The target is a DUF4250 domain-containing protein from Mycoplasmatota.

Target sequence: MSTLLKMDPHIVLSLVNTKLRDRGKSLDGVCEELGVDKHLIDAFLGEIGYHYDPLLNRYAASPSPSR

Starting antibody Fv, numbered sequentially along each chain: VH: QVQLQESGPGLVKPSETLSLTCSVSGGSISGYSWTWIRQPPGKGLEWVGYIHGDGQTNYNPSLKSRITISVAPSKNHFSLELTSMTAADTAVYYCARATFPGNSGIDYWGQGTLVTVSS VL: DIVMTQSPVSLPVTPGEPASISCNSSQSPLLSDDSIRRDWYLQKPGQSPKLMIYLISKRAFGVPDRFSGSGSGTDFTLKISRVEAEDVGVYYCMQVAPGSLTFGPGTRVDIK

Backbone model:
Amino acid sequence: MSTLLKMDPHIVLSLVNTKLRDRGKSLDGVCEELGVDKHLIDAFLGEIGYHYDPLLNRYAASPSPSR
Amino acid sequence: QVQLQESGPGLVKPSETLSLTCSVSGGSISGYSWTWIRQPPGKGLEWVGYIHGDGQTNYNPSLKSRITISVAPSKNHFSLELTSMTAADTAVYYCARATFPGNSGIDYWGQGTLVTVSS
Amino acid sequence: DIVMTQSPVSLPVTPGEPASISCNSSQSPLLSDDSIRRDWYLQKPGQSPKLMIYLISKRAFGVPDRFSGSGSGTDFTLKISRVEAEDVGVYYCMQVAPGSLTFGPGTRVDIK
Repeated sequence: MSTLLKMDPHIVLSLVNTKLRDRGKSLDGVCEELGVDKHLIDAFLGEIGYHYDPLLNRYAASPSPSR
Repeated sequence: QVQLQESGPGLVKPSETLSLTCSVSGGSISGYSWTWIRQPPGKGLEWVGYIHGDGQTNYNPSLKSRITISVAPSKNHFSLELTSMTAADTAVYYCARATFPGNSGIDYWGQGTLVTVSS
Repeated sequence: DIVMTQSPVSLPVTPGEPASISCNSSQSPLLSDDSIRRDWYLQKPGQSPKLMIYLISKRAFGVPDRFSGSGSGTDFTLKISRVEAEDVGVYYCMQVAPGSLTFGPGTRVDIK
């Protein structure tokens, strides 16, 4: 398991969003760079109420996705 | 149920600024994303812009220099300002809720307000 | 800029018959399902648009199971297994990508 997912989720949120802000970075590319599974990052940040926004290309505060 | 209602002038003179407000009831504006979409009479839908409840924006590149979208969380409103109006901007303007990331897409729409640009 | 096309432009239908509407995007979608949002909207005459299908294939709340969506690559499709009179209107596809939310030009579905 990546040591990244053992950190405070708000620190991980800030790190991931900083990397996504770079021009041309995709979520898949950031996950590959950080060596983490995208679905695991989604679940990890979802626990603090953050979900990926594809229009903004960042994790943003939002309610849980519809069932 | 979440309900959205556009308000603002129906008539705008050429070169003036359009200012529209969307009132949100039955739900909080925080934590959601909000969008403006327009439809010229007899034509298709065009995305104008998008704002997350935290204030982050993204605008249609073809209109970007003329758009300002903002939220007023304390009033549960979000707004559109579109500068330098021309006849090409005559359209029905919709406000809507966008649930990104989410499963519901653009799931709640206002009823729309016609804005005509005429002298 | 992403360009969306829809086919056909106009689709006259007989109630009870199937219908199919296609949408094509000029931008290749990302390989991740989580990164791609592709929706279908119906605008009935005189009404606001209504979400029908989201994330390519998921039906929105209250949408009958005669509506289905599918897609791969740059193409995605809305199908109605048996058209009913209440299904008339203009159908718009839509795609979201970073910095881009684009509607297709619309397909008018009418009873012939």

Every structure and binding effect described here is computed, not measured.

## Glutamate in CDR-H3

What does heavy-chain G102E do to the starting design, our first template? It is predicted to impair binding. Gly102 only grazes target Pro65, and with a long, charged glutamate there, the complex cannot be modelled reliably.

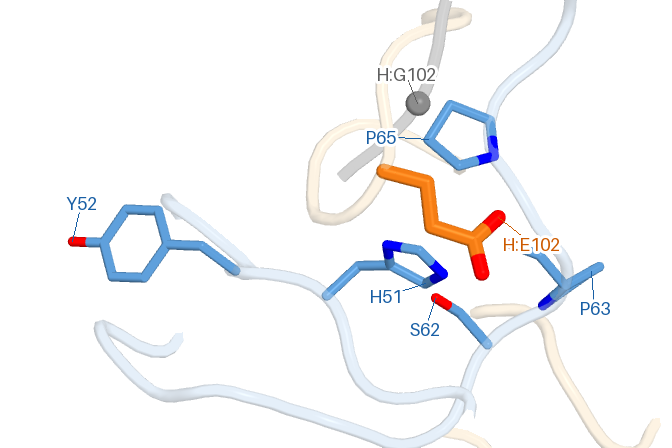
Heavy-chain G102E overlaid on the template's pose near target Pro63 and Pro65, with the old residue gray, the new one orange and the target blue. Only one of the repeated predictions is pictured each time, with dashes for its possible hydrogen bonds; the description keeps to bonds found in a majority of the models.

## Arginine in CDR-H2

How does heavy-chain Q56R fare? It scores below the template. Gln56 lies against target Arg58 and hydrogen-bonds to it. A second arginine might bring charge repulsion, though there is no dependable structure to check.

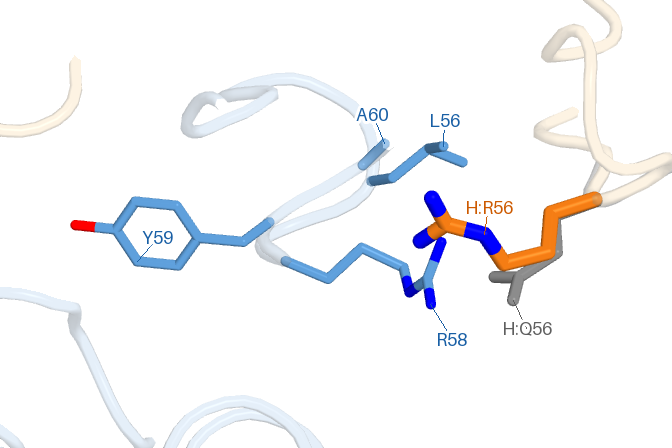
Heavy-chain Q56R on the template's pose, beside target Leu56 and Arg58.

## Aromatics in the light chain

What about light-chain S35W, P98W and L101F together? This candidate comes out behind in the prediction. Ser35 skims target Lys38 and Pro54, Pro98 rests on target Asn57, and Leu101 meets target Leu55. The rings may crowd these spots, but their placement is uncertain.

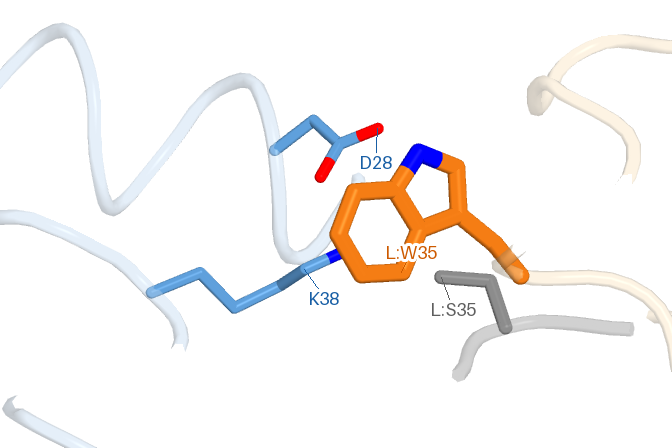
Light-chain S35W on the template's pose, near target Asp28 and Lys38.

## Valine in CDR-L3

Does light-chain P98V alone make a difference? It is expected to reduce affinity. Besides touching target Asn57, proline restricts the backbone and may hold the loop in shape. Where valine would sit is unresolved.

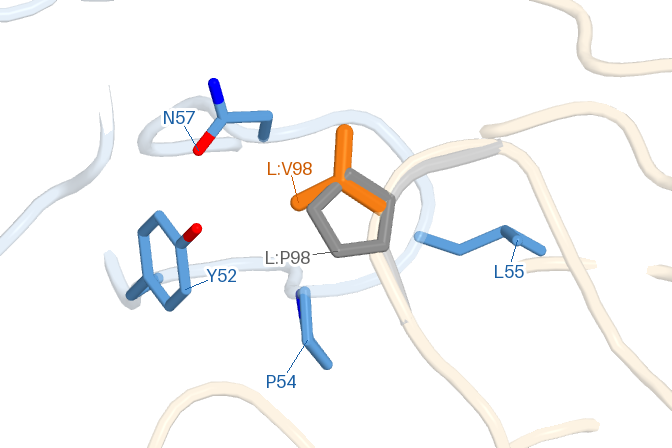
Light-chain P98V on the template's pose, near target Leu55 and Asn57.

## Across the heavy-chain loops

What follows from heavy-chain G31A, Q56L and N103S? The candidate scores about level with the template, which stays. Ala31, like glycine, just brushes the target. Leucine gives up the hydrogen bond to target Arg58 but lies against both it and target Leu56, while Ser103 loosens the contact with target Pro65. That hydrogen bond appears dispensable.

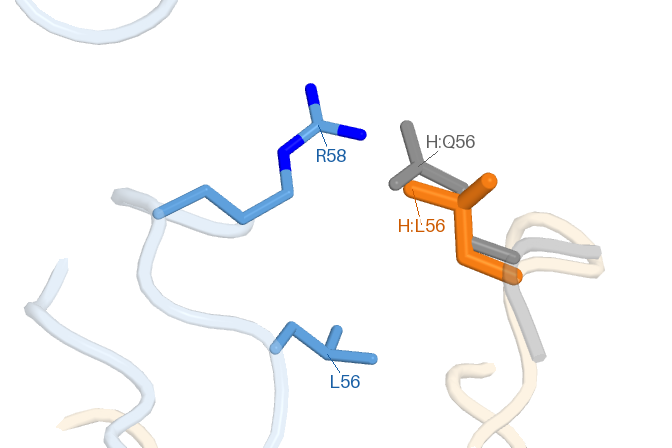
Heavy-chain Q56L beside target Leu56 and Arg58.

## A tyrosine and two glycines

How do heavy-chain Y32L and G102V work with light-chain G99Y? They are predicted to impair binding. In the template, Tyr32 leans on target Pro63, Gly102 grazes target Pro65, and the Gly99 backbone hydrogen-bonds to that of target Leu55. Losing the ring or glycine's flexibility could matter, but no trustworthy model emerges.

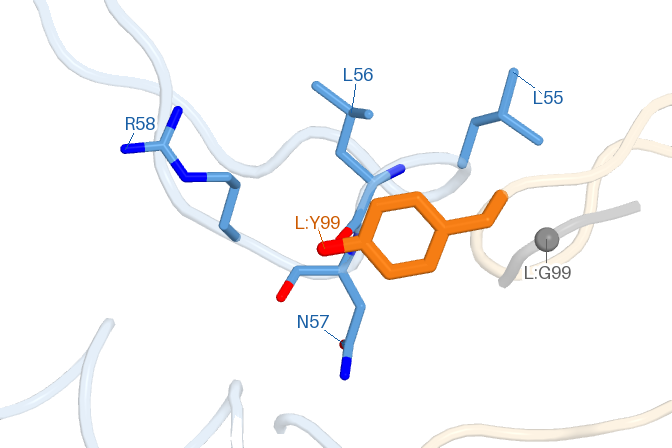
Light-chain G99Y on the template's pose, near target Leu55 and Leu56.

## Tyrosine, serine and asparagine

What happens with heavy-chain G31Y and G102S plus light-chain S35N? This candidate comes out ahead in the prediction and becomes the template. Where the glycines hardly reached the target, Tyr31 now rests against target Ala61 and Pro63, and Ser102 hydrogen-bonds to the Pro63 backbone. Asn35 makes only glancing contacts, and heavy-chain Gln56 loses its hydrogen bond to target Arg58. The added hold around Pro63 plausibly helps, though no mutation can be credited alone.

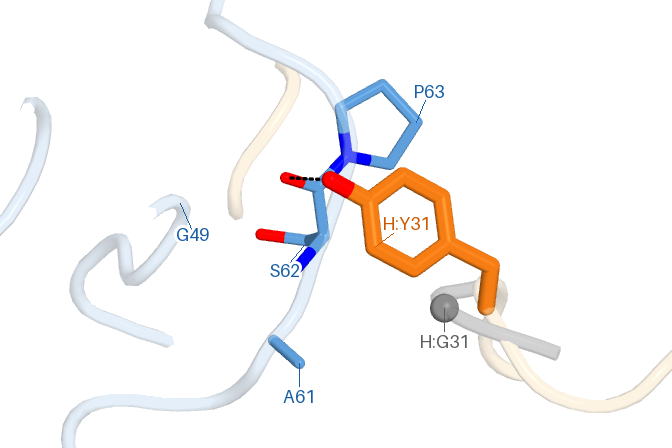
Heavy-chain G31Y beside target Ala61, Ser62 and Pro63.

## Histidine in CDR-H2

Can one ring replace another in heavy-chain Y50H? The candidate scores far below the template. Tyr50 hydrogen-bonds to target Asp53 while nestling against target Leu55 and Leu56. The shorter histidine probably cannot do both jobs, although its position is uncertain.

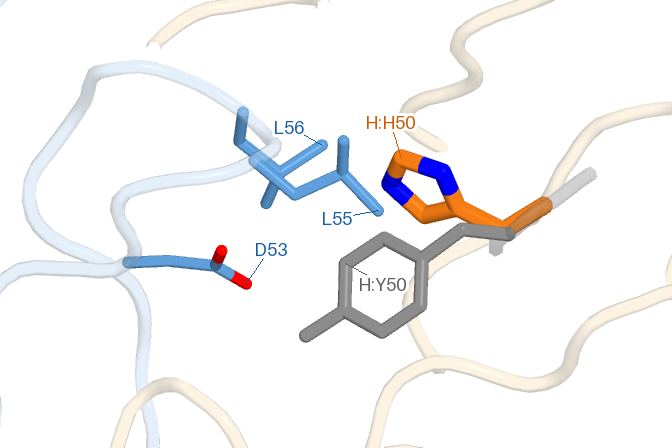
Heavy-chain Y50H with target Asp53, Leu55 and Leu56.

## Methionine in CDR-H1

What does heavy-chain S33M bring? It is expected to reduce affinity sharply. Ser33 sits just within reach of target Asp53. A long, nonpolar methionine may fit poorly beside that carboxylate, but no reliable structure shows this.

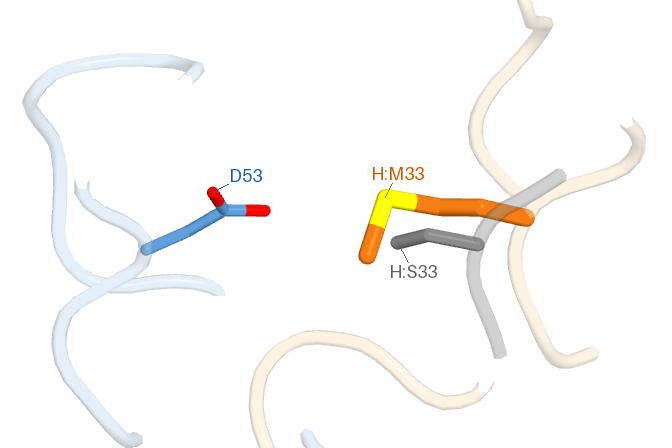
Heavy-chain S33M beside target Asp53.

## Two reversions and an arginine

Where do heavy-chain Y31G and S102R with light-chain N35S land? They come out behind in the prediction. Gly31 gives up the packing against target Ala61 and Pro63, Arg102 trades the hydrogen bond to Pro63 for contact with target His51, and Ser35 only skims target Pro54. This again suggests that the hold around Pro63 matters.

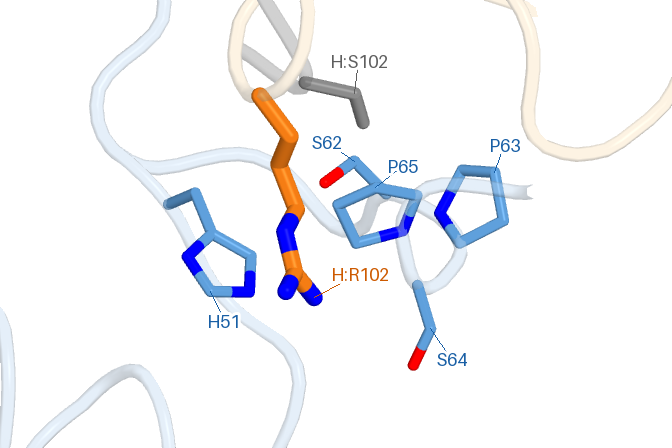
Heavy-chain S102R near target His51 and Pro63.

## Threonine in CDR-L1

How much does light-chain N35T matter? It is predicted to impair binding severely. Asn35 only brushes target residues such as Asp28, Lys38 and Tyr52, and the threonine complex cannot be placed with confidence. Such faint contacts do not explain so large a loss.

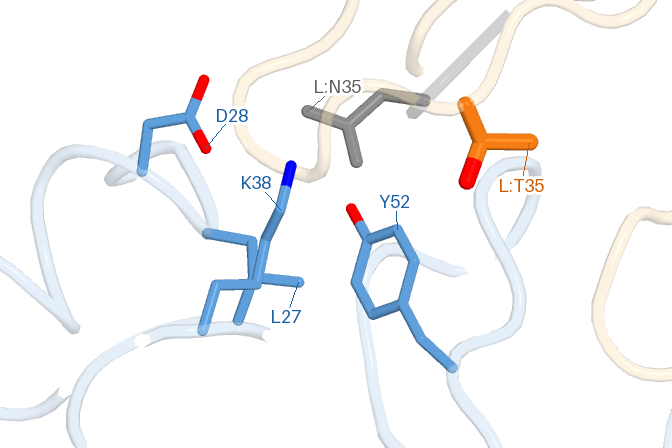
Light-chain N35T on the template's pose, near target Asp28, Lys38 and Tyr52.

## Asparagine in CDR-H2

How does a small polar residue serve in heavy-chain Y50N? It falls far behind in the prediction, with no dependable structure. Like histidine, asparagine can form hydrogen bonds, so tyrosine's advantage likely lies in reaching target Asp53 while covering target Leu55 and Leu56.

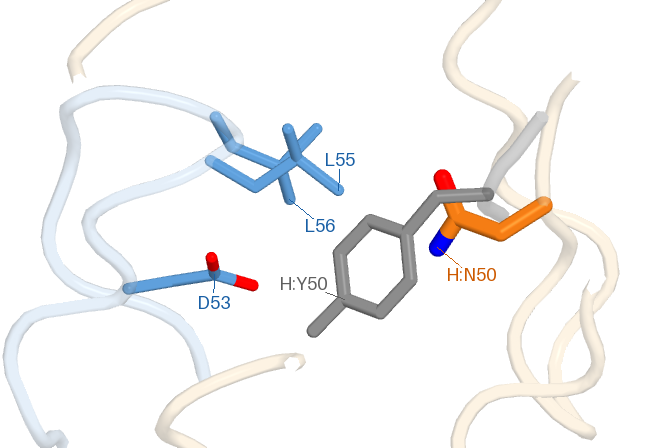
Heavy-chain Y50N with target Asp53, Leu55 and Leu56.

## Three mutations in CDR-H2

What comes of heavy-chain H52I, Q56D and T57Y? The candidate scores far below the template. His52 sits against target Ala60 and Ala61 and hydrogen-bonds to the latter's backbone, which an isoleucine side chain cannot do. Gln56 lies along target Leu56 and Arg58, while Thr57 grazes that leucine. The new arrangement is unresolved, and the three effects cannot be separated.

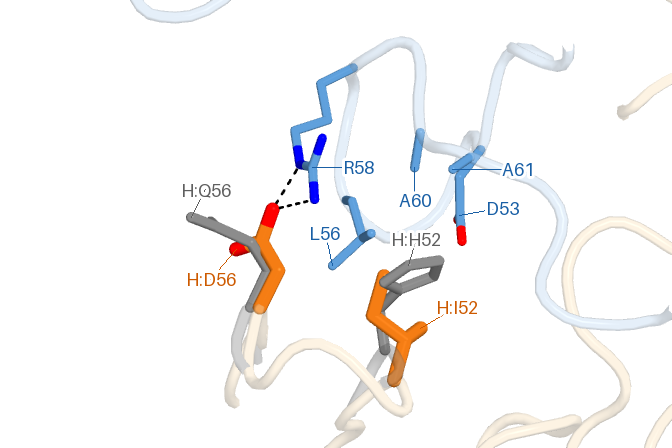
Heavy-chain H52I and Q56D near target Arg58, Ala60 and Ala61.

## A framework position

Does light-chain Y54L change anything? It is expected to enhance affinity, and it joins the template. Neither side chain holds a steady contact with the target, so the effect is probably indirect. Elsewhere, light-chain Pro98 regains target Asn57 and light-chain Gly99 makes a backbone hydrogen bond with target Leu55. Heavy-chain Asn58 loses its own bond to Leu55, and heavy-chain Gln56 slips off target Leu56.

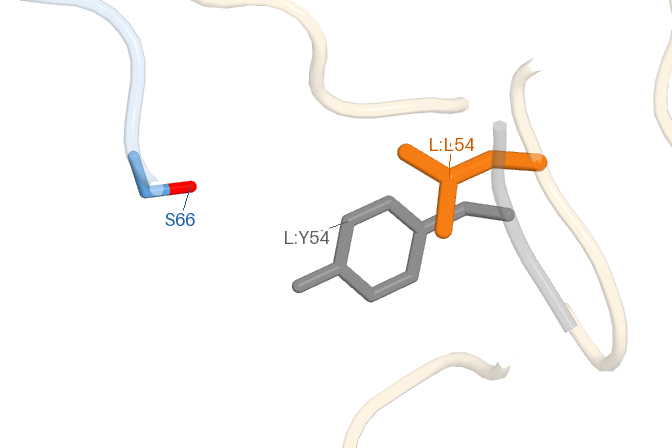
Light-chain Y54L with target Ser66.

## Serine in CDR-H3

What is the effect of heavy-chain P101S? It scores above the template and is carried forward. Serine keeps proline's contacts with target His51 and Asp53, and turns simple packing against target Ser62 into a hydrogen bond. A small hydroxyl side chain seems well suited to this polar patch.

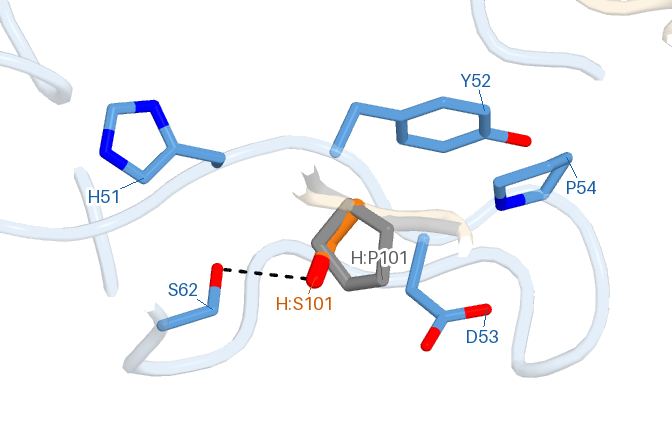
Heavy-chain P101S among target His51, Asp53 and Ser62.

## Proline in CDR-H3

And next door, heavy-chain S102P? It is expected to reduce affinity greatly. In the template, Ser102 hydrogen-bonds to the backbones of target Pro63 and Ser66. Proline, with neither a hydroxyl nor a backbone NH, merely rests against target Ser64 and Pro65. The bonds from heavy-chain Ser101 to target Ser62 and from light-chain Lys58 to target Arg67 also vanish, suggesting that a whole network is disturbed.

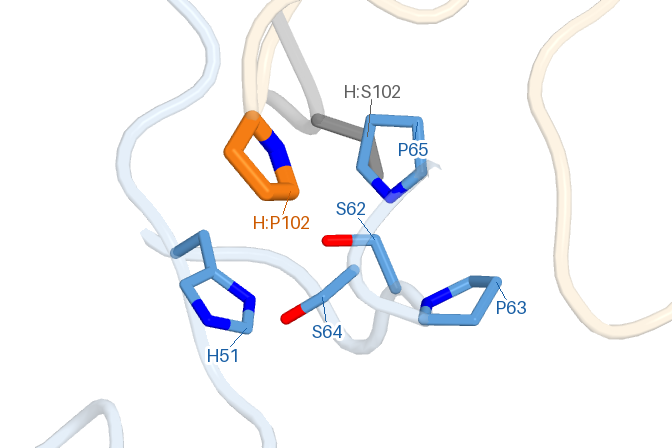
Heavy-chain S102P near target Pro63, Ser64 and Pro65.

## Three loops at once

How do heavy-chain Y50I and S102M combine with light-chain G99S? They come out far behind in the prediction, without a reliable model. The heavy-chain mutations remove the hydroxyls that engage target Asp53 and Pro63, a plausible cost. Gly99 only skims target Leu55 in this template, but its replacement may contribute too.

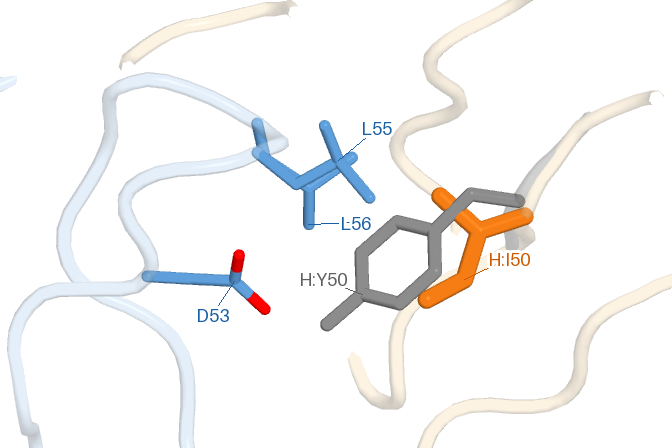
Heavy-chain Y50I on the template's pose, with target Asp53, Leu55 and Leu56.

## An added methyl group

What does heavy-chain S101T do? It scores below the template. Threonine keeps the hydrogen bond to target Ser62 and adds packing against it and target Tyr52, but neighboring heavy-chain Ser102 loses its bond to target Pro63. The branched side chain may nudge the loop out of position.

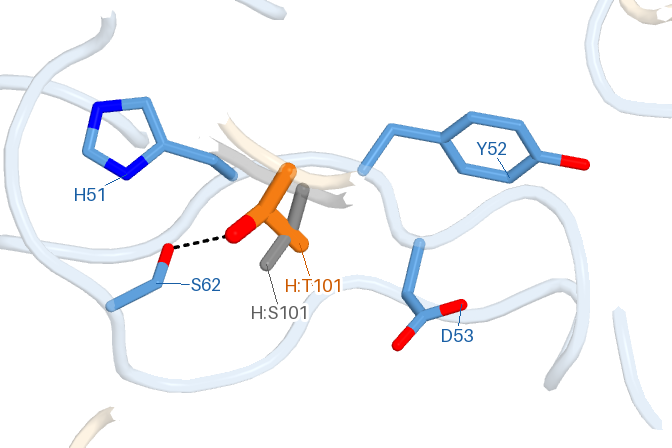
Heavy-chain S101T among target His51, Tyr52, Asp53 and Ser62.

## What this target wants

The best design carries heavy-chain G31Y, P101S and G102S with light-chain S35N and Y54L. It comes out far ahead of the start in the prediction, and its interface is modelled with moderate confidence.

Final sequence: VH: QVQLQESGPGLVKPSETLSLTCSVSGGSISYYSWTWIRQPPGKGLEWVGYIHGDGQTNYNPSLKSRITISVAPSKNHFSLELTSMTAADTAVYYCARATFSSNSGIDYWGQGTLVTVSS VL: DIVMTQSPVSLPVTPGEPASISCNSSQSPLLSDDNIRRDWYLQKPGQSPKLMILLISKRAFGVPDRFSGSGSGTDFTLKISRVEAEDVGVYYCMQVAPGSLTFGPGTRVDIK

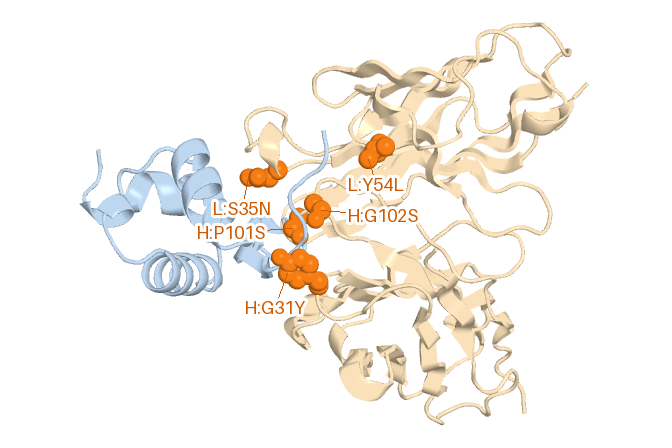
The final complex, with the target pale blue, the binder pale orange and side chains that differ from the start as orange spheres.

The predictions favor a nonpolar cradle for the target's Pro54–Leu56 loop, built from heavy-chain Trp47, Tyr50 and Phe100 and light-chain Val96 and Leu101. Tyr50 also hydrogen-bonds to target Asp53, and every candidate replacing it scores far lower.

Along the target's C-terminal stretch, they favor heavy-chain rings and small hydroxyls: Tyr31 and His52 at target Ala61, Tyr32 at target Pro63, and serines at 101 and 102 bonding to target Ser62, Pro63 and Ser66. The best design also pairs opposite charges, heavy-chain Asp54 with target Arg58 and light-chain Asp34 with target Lys38. In the light chain, asparagine is preferred over threonine at 35 and leucine over tyrosine at 54, for reasons their direct contacts leave unclear.

The predictions argue against valine at light-chain 98 and, in the heavy chain, methionine at 33, arginine at 56, threonine at 101, and proline or glutamate at 102. In CDR-H3, they appear to value intact hydrogen bonds above extra packing.